# Substitutions in an antibody Fv modelled against FliS

The target was the flagellar export chaperone FliS from Hyphomicrobiales.

Target sequence: MFYEQARRSYENQETNFVEQTEDQHEIVRLILKELRKHLTIIVSDREIELSEQARHYSKAFTALHLLLSSIDTEKGGEISENLVTLYLYIQQQLIDGRTREEFTGDKNIVNIVADLLEAWENIR

Starting Fv, numbered sequentially along each chain: VH: QVQLVQSGAEVKKPGASVKVSCKASGAFFLLFAANWVRQAPGQGLEWMGEITYGEGNTYYDEKFQGRVTMTRDTSISTAYMELSRLRSDDTAVYYCARSFKYIKVGMQYWGQGTTVTVSS VL: DIQMTQSPSFLSASVGDRVTITCRASQSISSNLAWYQQKPEKAPKRLIYKASTLQSGVPSRFSGSGSGTEFTLTISSLQPEDFATYYCQQDDSYPYTFGQGTKLEIK

Computed backbone of the complex, before any changes:
């Protein structure tokens, strides 16, 4: 639901740079919040039913895909390169750390997203 | 663009202190740490320590324990390294380099270096 | 502390040669190893991180391999601009440590 709303809003604002930039910032912020939410659940020590676990992973991968696909690495310079590095790292930790019982990857991936979100909120 | 710009060369006498600054440009400082690496003339690279920009958490190599202090001022995106009780063998180029706080990928961005000469 | 030992310390080679530099860690560092190139009076430049990931903008003739305690940097066909000093560095655990360096000179 949230992803679909964010995607539609993003597409509808291609014709206004200022308005598009403002909406893109909000869209990215919302996707980062969604990613943080699902990562927090994934790295937790709670026992989660396998179908619920799969849902959280699916949502996290979808959020990462959206974040990665929105980056123009040819025009974005070193800021875009840094973001790609962080997103790819999180993605790889989810792939490598996923097991049927517990997440065995780097639990600091939640802190990465939290720090990203704080930094993002300080940008107009 | 990320650029690390360091303060200028310094000439010091034994027993003095030196404070080198490293100003970063770019965004997302909370994600990074500043590293200090020195290189004596004709020698290899020597890691001195690290400070996280956000929390200000430090780790110093034991070789410098008691003589080095690393600080940062997030409002001007600047990291500092102060080395006290200087000796002639502290003569070196001092680099700042930026690493990610959580990710082990080395140091992509380096300052231009600051030459510190310790002589009587 | 984790000791990083590079070999050779000095290497003379010709343009077009294939060059291999090794780096050994005194204990396992997983893949937490970076390779740097340094030219005279310049800051080091990161070539490779995580043992084998090539930095964007670094020529594909550079490659890295290894995990655990043994790592290699390979230049497949040496170019004139590759004559420099090369360092490995572990960032697996504090204190981070560099190898002694390998000076690569033109023959």

Every structure and every change in binding described here was predicted by computation, and none was measured.

## 1. Heavy-chain F28L

This mutant replaced heavy-chain Phe28, in CDR-H1, with leucine. The starting design could not be placed reliably on the target, so the contacts of the phenylalanine were unknown. With F28L, the predicted complex appeared far more stable than the starting one, and the mutant became the best design so far.

The Fv now had a defined position, with its Leu28 resting against Leu83 on a target helix. Both side chains are hydrophobic, but leucine is smaller and lacks a rigid ring, so it may have fitted where phenylalanine could not.

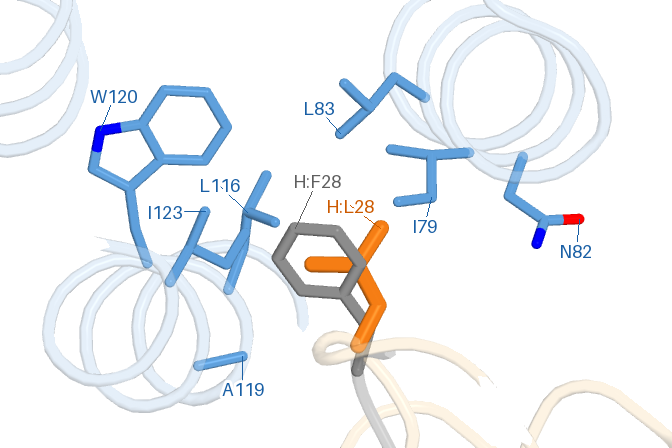
Heavy-chain F28L, with the old side chain in gray, the new one in orange, and target residues including Ile79, Leu83, Leu116 and Ala119 in blue. Dashes in these pictures mark polar contacts in a single prediction; a bond that most other predictions lack is treated as absent in the text.

## 2. Light-chain Q55H

Light-chain Gln55, in CDR-L2, had no consistent contact with the target and was changed to histidine. For predicted binding, Q55H was probably a wash, and it was not kept.

The histidine only grazed target Glu81. This position seemed to lie at the rim of the interface, where exchanging one polar side chain for another mattered little.

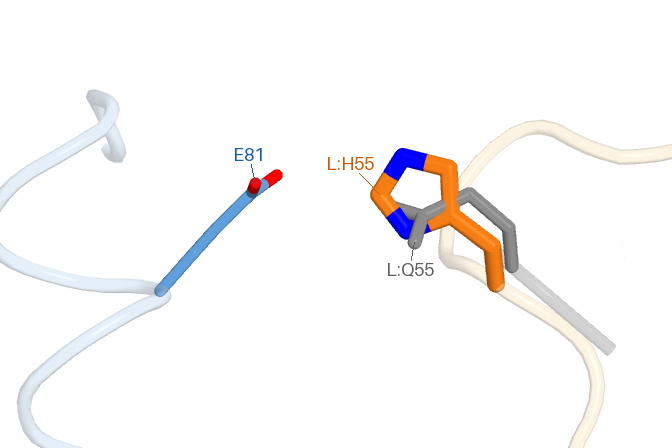
Light-chain Q55H, shown with target Glu81.

## 3. Heavy-chain G54K/Y109N

Heavy-chain Gly54, in CDR-H2, made no lasting target contact, while heavy-chain Tyr109, in CDR-H3, lay against target Glu78 and hydrogen-bonded to target Glu81. With G54K/Y109N made, binding was predicted to be better, and this mutant became the best design so far.

The new lysine formed salt bridges with target Asp115 and Glu118, and the asparagine hydrogen-bonded to target Glu78. Further hydrogen bonds linked heavy-chain Gln108 to target Asn82 and light-chain Ser56 to target Glu81. In exchange, heavy-chain Phe32 drew back from target Asn82, and heavy-chain Arg98 lost its salt bridge to target Glu78. A positive charge beside two acidic residues was a plausible source of the gain, but neither substitution was tested alone.

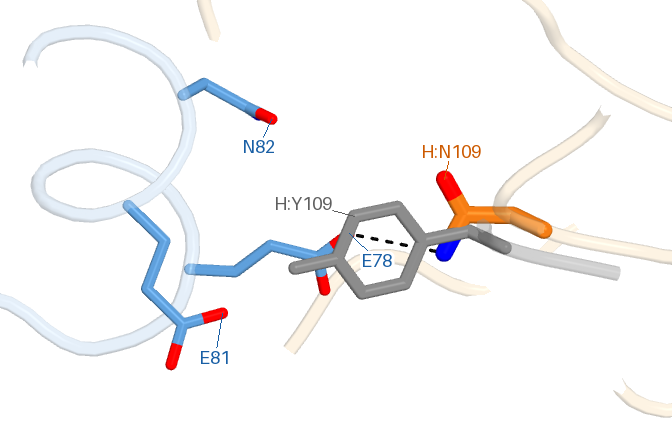
Heavy-chain Y109N, shown with target Glu78, Glu81 and Asn82.

## 4. Heavy-chain I103L

Heavy-chain Ile103, in CDR-H3, sat against target Leu86, Tyr89 and Ile112, and was exchanged for its isomer leucine. The prediction classed I103L as strongly affinity-lowering relative to the best design so far, and it was dropped.

The mutant could not be positioned with confidence, leaving no new contacts to inspect. Isoleucine branches at the beta carbon and leucine one carbon farther out. Since the two are similarly hydrophobic, the result suggested that shape mattered here.

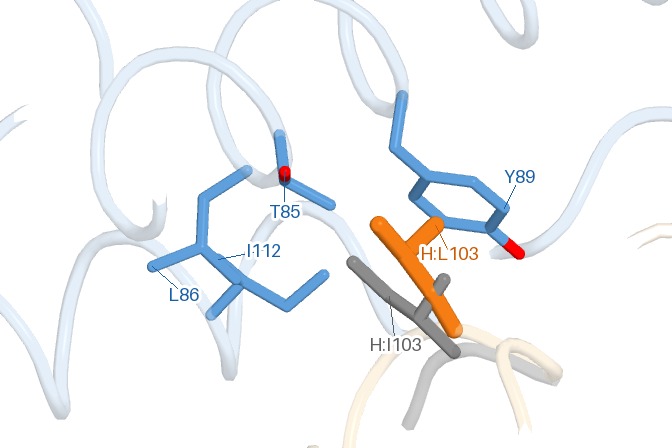
Heavy-chain I103L laid onto the earlier design's pose, with target Thr85, Leu86, Tyr89 and Ile112.

## 5. Heavy-chain Y102A/I103N

Two CDR-H3 neighbours changed together. Heavy-chain Tyr102 had covered target Asn108, Asn111 and Ile112, and heavy-chain Ile103 had occupied the adjoining hydrophobic patch. According to the prediction, Y102A/I103N probably impaired binding severely, so the best design so far stood.

Again, no dependable binding arrangement emerged. Alanine removed the aromatic ring, and asparagine offered a polar amide to a largely nonpolar surface. Either could have hurt, and their shares could not be separated.

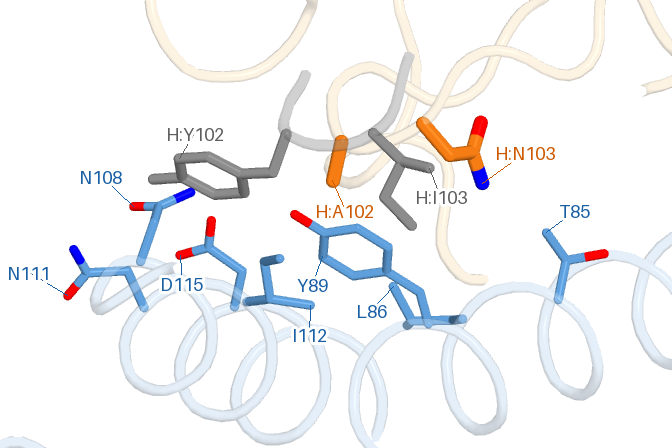
Heavy-chain Y102A/I103N, with target residues including Leu86, Tyr89, Asn108, Asn111 and Ile112.

## 6. Heavy-chain Y102R

Here heavy-chain Tyr102, which touched target Asn108, Asn111 and Ile112, became arginine. The computed verdict on Y102R was that it destabilized binding, and tyrosine was retained.

Arginine stayed against target Asn111 and Ile112 and added a salt bridge to target Asp115, but let go of target Asn108. Heavy-chain Leu28 reached target Ala119 and heavy-chain Arg98 regained target Glu78, while heavy-chain Leu31 lost target Ile112. The added salt bridges apparently did not repay the loss of the ring and the packing around it.

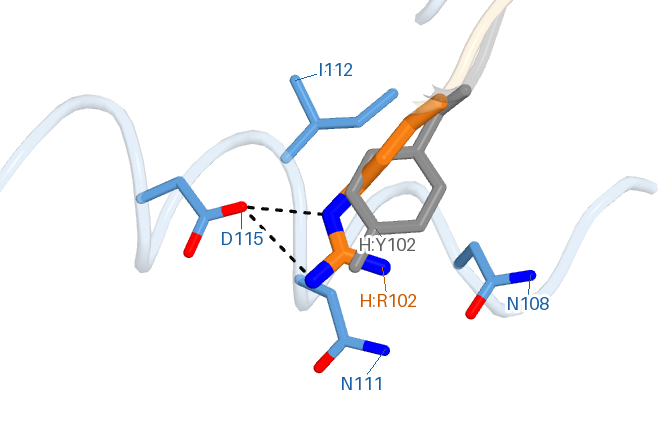
Heavy-chain Y102R, shown with target Asn108, Asn111, Ile112 and Asp115.

## 7. Heavy-chain F29I

Heavy-chain Phe29, in CDR-H1, had no persistent contact with the target and was replaced by isoleucine. Carrying F29I, the modelled complex appeared more stable than that of the best design so far, and the substitution was carried forward alongside F28L/G54K/Y109N.

Isoleucine did not engage the target either. The salt bridge between heavy-chain Arg98 and target Glu78 returned, but it had also returned with Y102R, so the contacts did not clearly explain the gain. An indirect effect on the shape of CDR-H1 was one possibility.

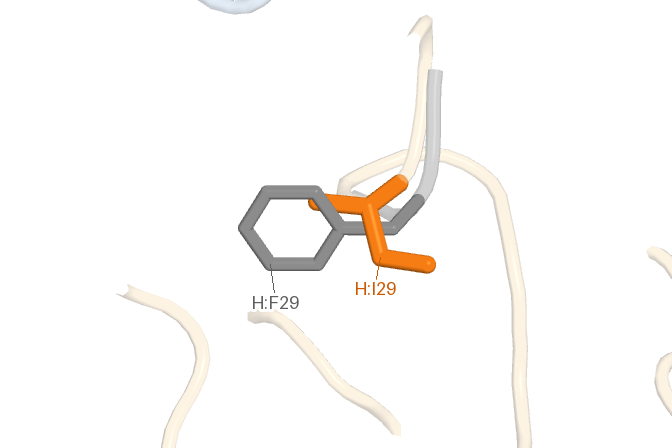
Heavy-chain F29I, with no target residue near enough to be drawn.

## 8. Heavy-chain I103Y

This mutant put tyrosine in place of heavy-chain Ile103, which nestled among target Leu86, Tyr89 and Ile112. For computed binding, I103Y was a probable impairment, and a large one, so it was set aside.

Tyrosine met target Thr85 and Tyr89 but not Leu86 or Ile112, and heavy-chain Leu31 also lost target Ile112. The ring was probably too bulky to sit where isoleucine had. Together with the leucine and asparagine mutants, this pointed to a site selective for a compact, beta-branched hydrophobic side chain.

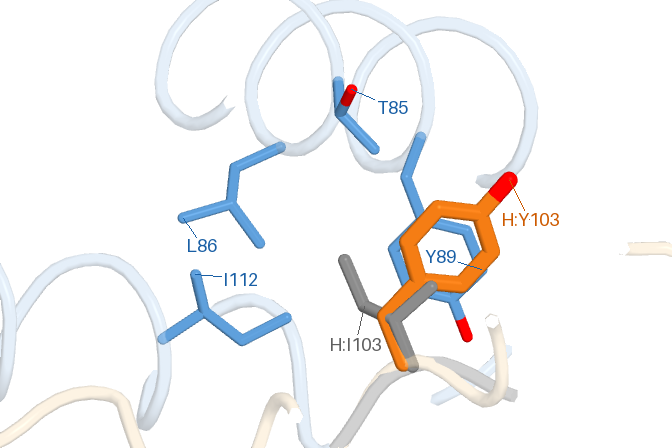
Heavy-chain I103Y, shown with target Thr85, Leu86, Tyr89 and Ile112.

## 9. Heavy-chain L31N/F100L

Heavy-chain Leu31, in CDR-H1, lay against target Leu86, Ile112, Asp115 and Leu116. Heavy-chain Phe100, in CDR-H3, covered target Asn82, Thr85 and Leu86. With L31N/F100L made, binding was expected to be far poorer than for the best design so far, and neither substitution was kept.

The asparagine only brushed the former partners of Leu31, and the new leucine held on to target Leu86 alone. Both side chains had shrunk and one had become polar, so lost hydrophobic packing was the likely cause, though the cost of each was unresolved.

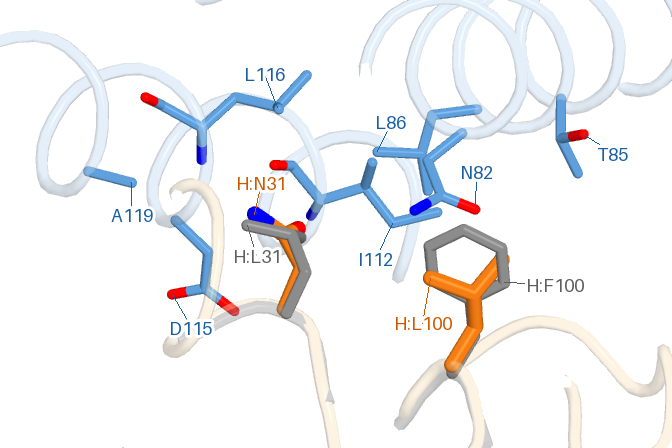
Heavy-chain L31N/F100L, with target residues including Asn82, Thr85, Leu86, Ile112, Asp115 and Leu116.

## 10. Heavy-chain F32N

Heavy-chain Phe32, in CDR-H1, made only glancing contact with target Asn82 and was changed to asparagine. F32N was predicted to be strongly affinity-lowering, and the best design so far was unchanged.

Asparagine had no regular target contact, but so small a difference did not explain so large a loss. The ring may have supported the binding loops from within the antibody, a job that a small polar residue would do poorly.

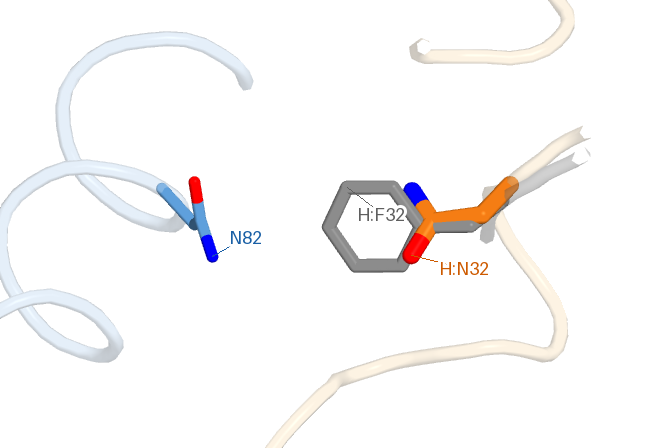
Heavy-chain F32N, shown with target Asn82.

## 11. Heavy-chain F100Q

Heavy-chain Phe100, whose ring spanned target Asn82, Thr85 and Leu86, was now changed by itself, to glutamine. In the model, F100Q probably impaired binding greatly, and it was discarded.

Glutamine merely skimmed the same residues. Heavy-chain Leu31 lost target Leu86 and Ile112, and heavy-chain Ile103 lost target Ile112, although heavy-chain Tyr102 gained contact and a hydrogen bond with target Asp115. As F100L had also reduced contact, the broad aromatic face seemed important for covering this stretch of helix.

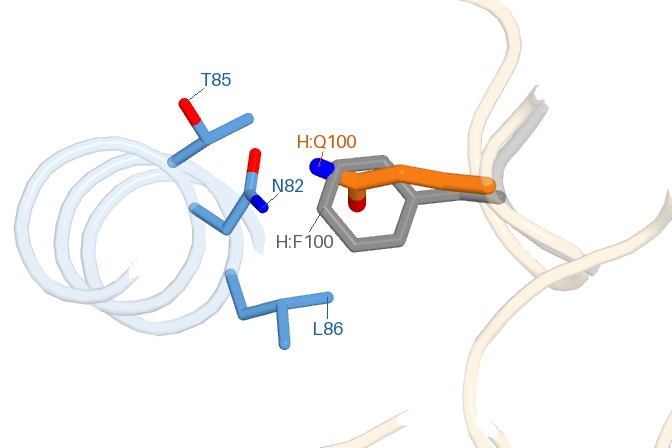
Heavy-chain F100Q, shown with target Asn82, Thr85 and Leu86.

## 12. Heavy-chain K101R

Heavy-chain Lys101, in CDR-H3, formed a salt bridge with target Asp115 and was replaced by arginine. The predicted verdict on K101R was weaker binding than the best design so far, so lysine stayed.

Arginine preserved the salt bridge. Around target Asp115, heavy-chain Lys54 added packing, heavy-chain Tyr102 added a hydrogen bond, and the like charge of heavy-chain Glu55 was no longer close. However, heavy-chain Leu31 lost target Leu86 and heavy-chain Ile103 lost target Ile112. Accommodating the larger guanidinium group may have improved the polar contacts at the expense of more valuable hydrophobic ones.

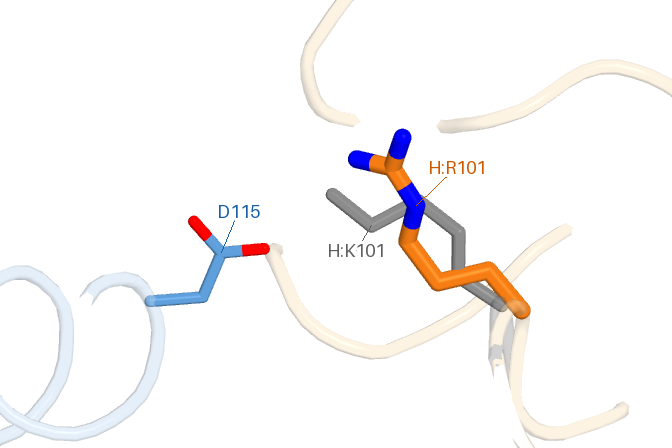
Heavy-chain K101R, shown with target Asp115.

## 13. Heavy-chain Y102R/N109Y

Arginine again replaced heavy-chain Tyr102, which lay over target Asn108, Asn111 and Ile112. Heavy-chain Asn109, hydrogen-bonded to target Glu78, reverted to tyrosine. With Y102R/N109Y, the predicted complex appeared less stable than that of the best design so far, and the pair was not kept.

Arginine touched target Asn111 and Ile112 and paired with Asp115, while the restored tyrosine recovered its contacts with target Glu78 and Glu81. Heavy-chain Gln108 switched its hydrogen bond from target Asn82 to Glu81, and heavy-chain Leu28 reached target Ala119 and Ile123. Heavy-chain Leu31 lost target Ile112 and heavy-chain Ile103 lost target Leu86. That loosening may have outweighed the gains, but this mutant alone could not assign the cost.

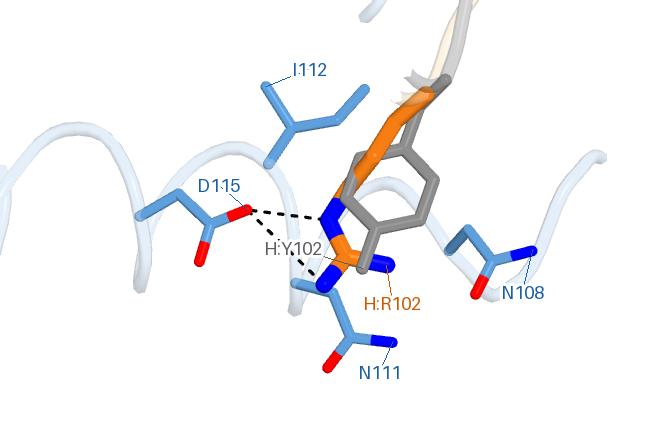
Heavy-chain Y102R in the double mutant, with target Asn108, Asn111, Ile112 and Asp115.

## 14. Heavy-chain Y102R

Heavy-chain Tyr102, still against target Asn108, Asn111 and Ile112, was changed to arginine alone, now with F29I present. Y102R was a probable impairment of predicted binding and was not adopted.

Arginine made the same contacts as before. Heavy-chain Leu28 gained target Leu116, Ala119 and Trp120, but heavy-chain Leu31 and Ile103 both lost target Ile112. Y102R was therefore unfavorable without N109Y. Every mutant carrying it had separated heavy-chain Leu31 from target Ile112, which suggested that the tyrosine helped hold that packing together.

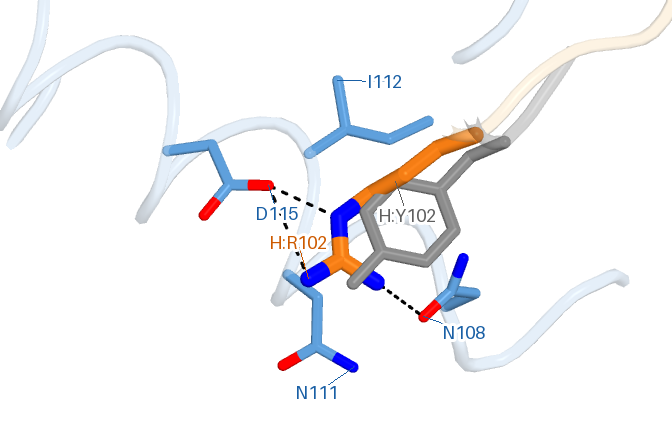
Heavy-chain Y102R, drawn beside target Asn108, Asn111, Ile112 and Asp115.

## The best design and what FliS wants from a binder

The best design overall carried heavy-chain F28L/F29I/G54K/Y109N and an unchanged light chain. It was predicted to bind far better than the start, with a confidently modelled interface.

Final sequence: VH: QVQLVQSGAEVKKPGASVKVSCKASGALILLFAANWVRQAPGQGLEWMGEITYKEGNTYYDEKFQGRVTMTRDTSISTAYMELSRLRSDDTAVYYCARSFKYIKVGMQNWGQGTTVTVSS VL: DIQMTQSPSFLSASVGDRVTITCRASQSISSNLAWYQQKPEKAPKRLIYKASTLQSGVPSRFSGSGSGTEFTLTISSLQPEDFATYYCQQDDSYPYTFGQGTKLEIK

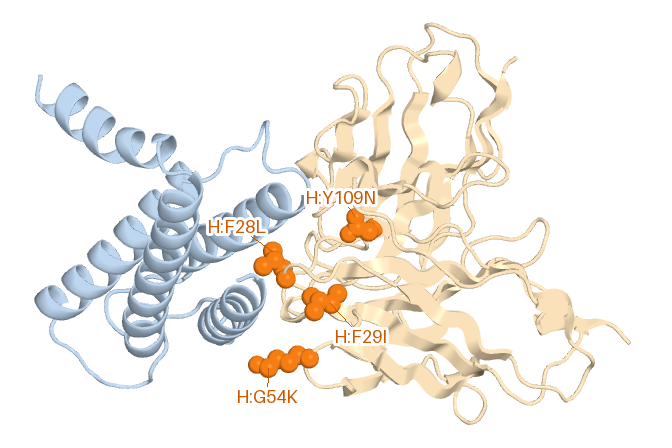
The whole final complex, with the target in pale blue, the binder in pale orange, and side chains that differ from the start as orange spheres.

The predictions favored closely fitted hydrophobic side chains against the target's helical surface at Leu83, Leu86, Tyr89, Ile112 and Leu116. On the heavy chain, this meant leucine at 28 and 31, phenylalanine at 100, tyrosine at 102 and isoleucine at 103. Heavy-chain Ile29 and Phe32 were also preferred despite little or no target contact, perhaps as loop supports.

Around that core, the favored design met target Asp115 with heavy-chain Lys54 and Lys101, target Glu118 with the same Lys54, and target Glu78 with heavy-chain Arg98 and Asn109. Heavy-chain Gln108 and light-chain Ser56 added hydrogen bonds.

The predictions argued against phenylalanine at heavy-chain 28, small or polar replacements for the core and its supports, a reshaped side chain at heavy-chain 103, and arginine at heavy-chain 101 or 102. Extra salt bridges or hydrogen bonds did not improve predicted binding when packing against target Leu86 or Ile112 was lost.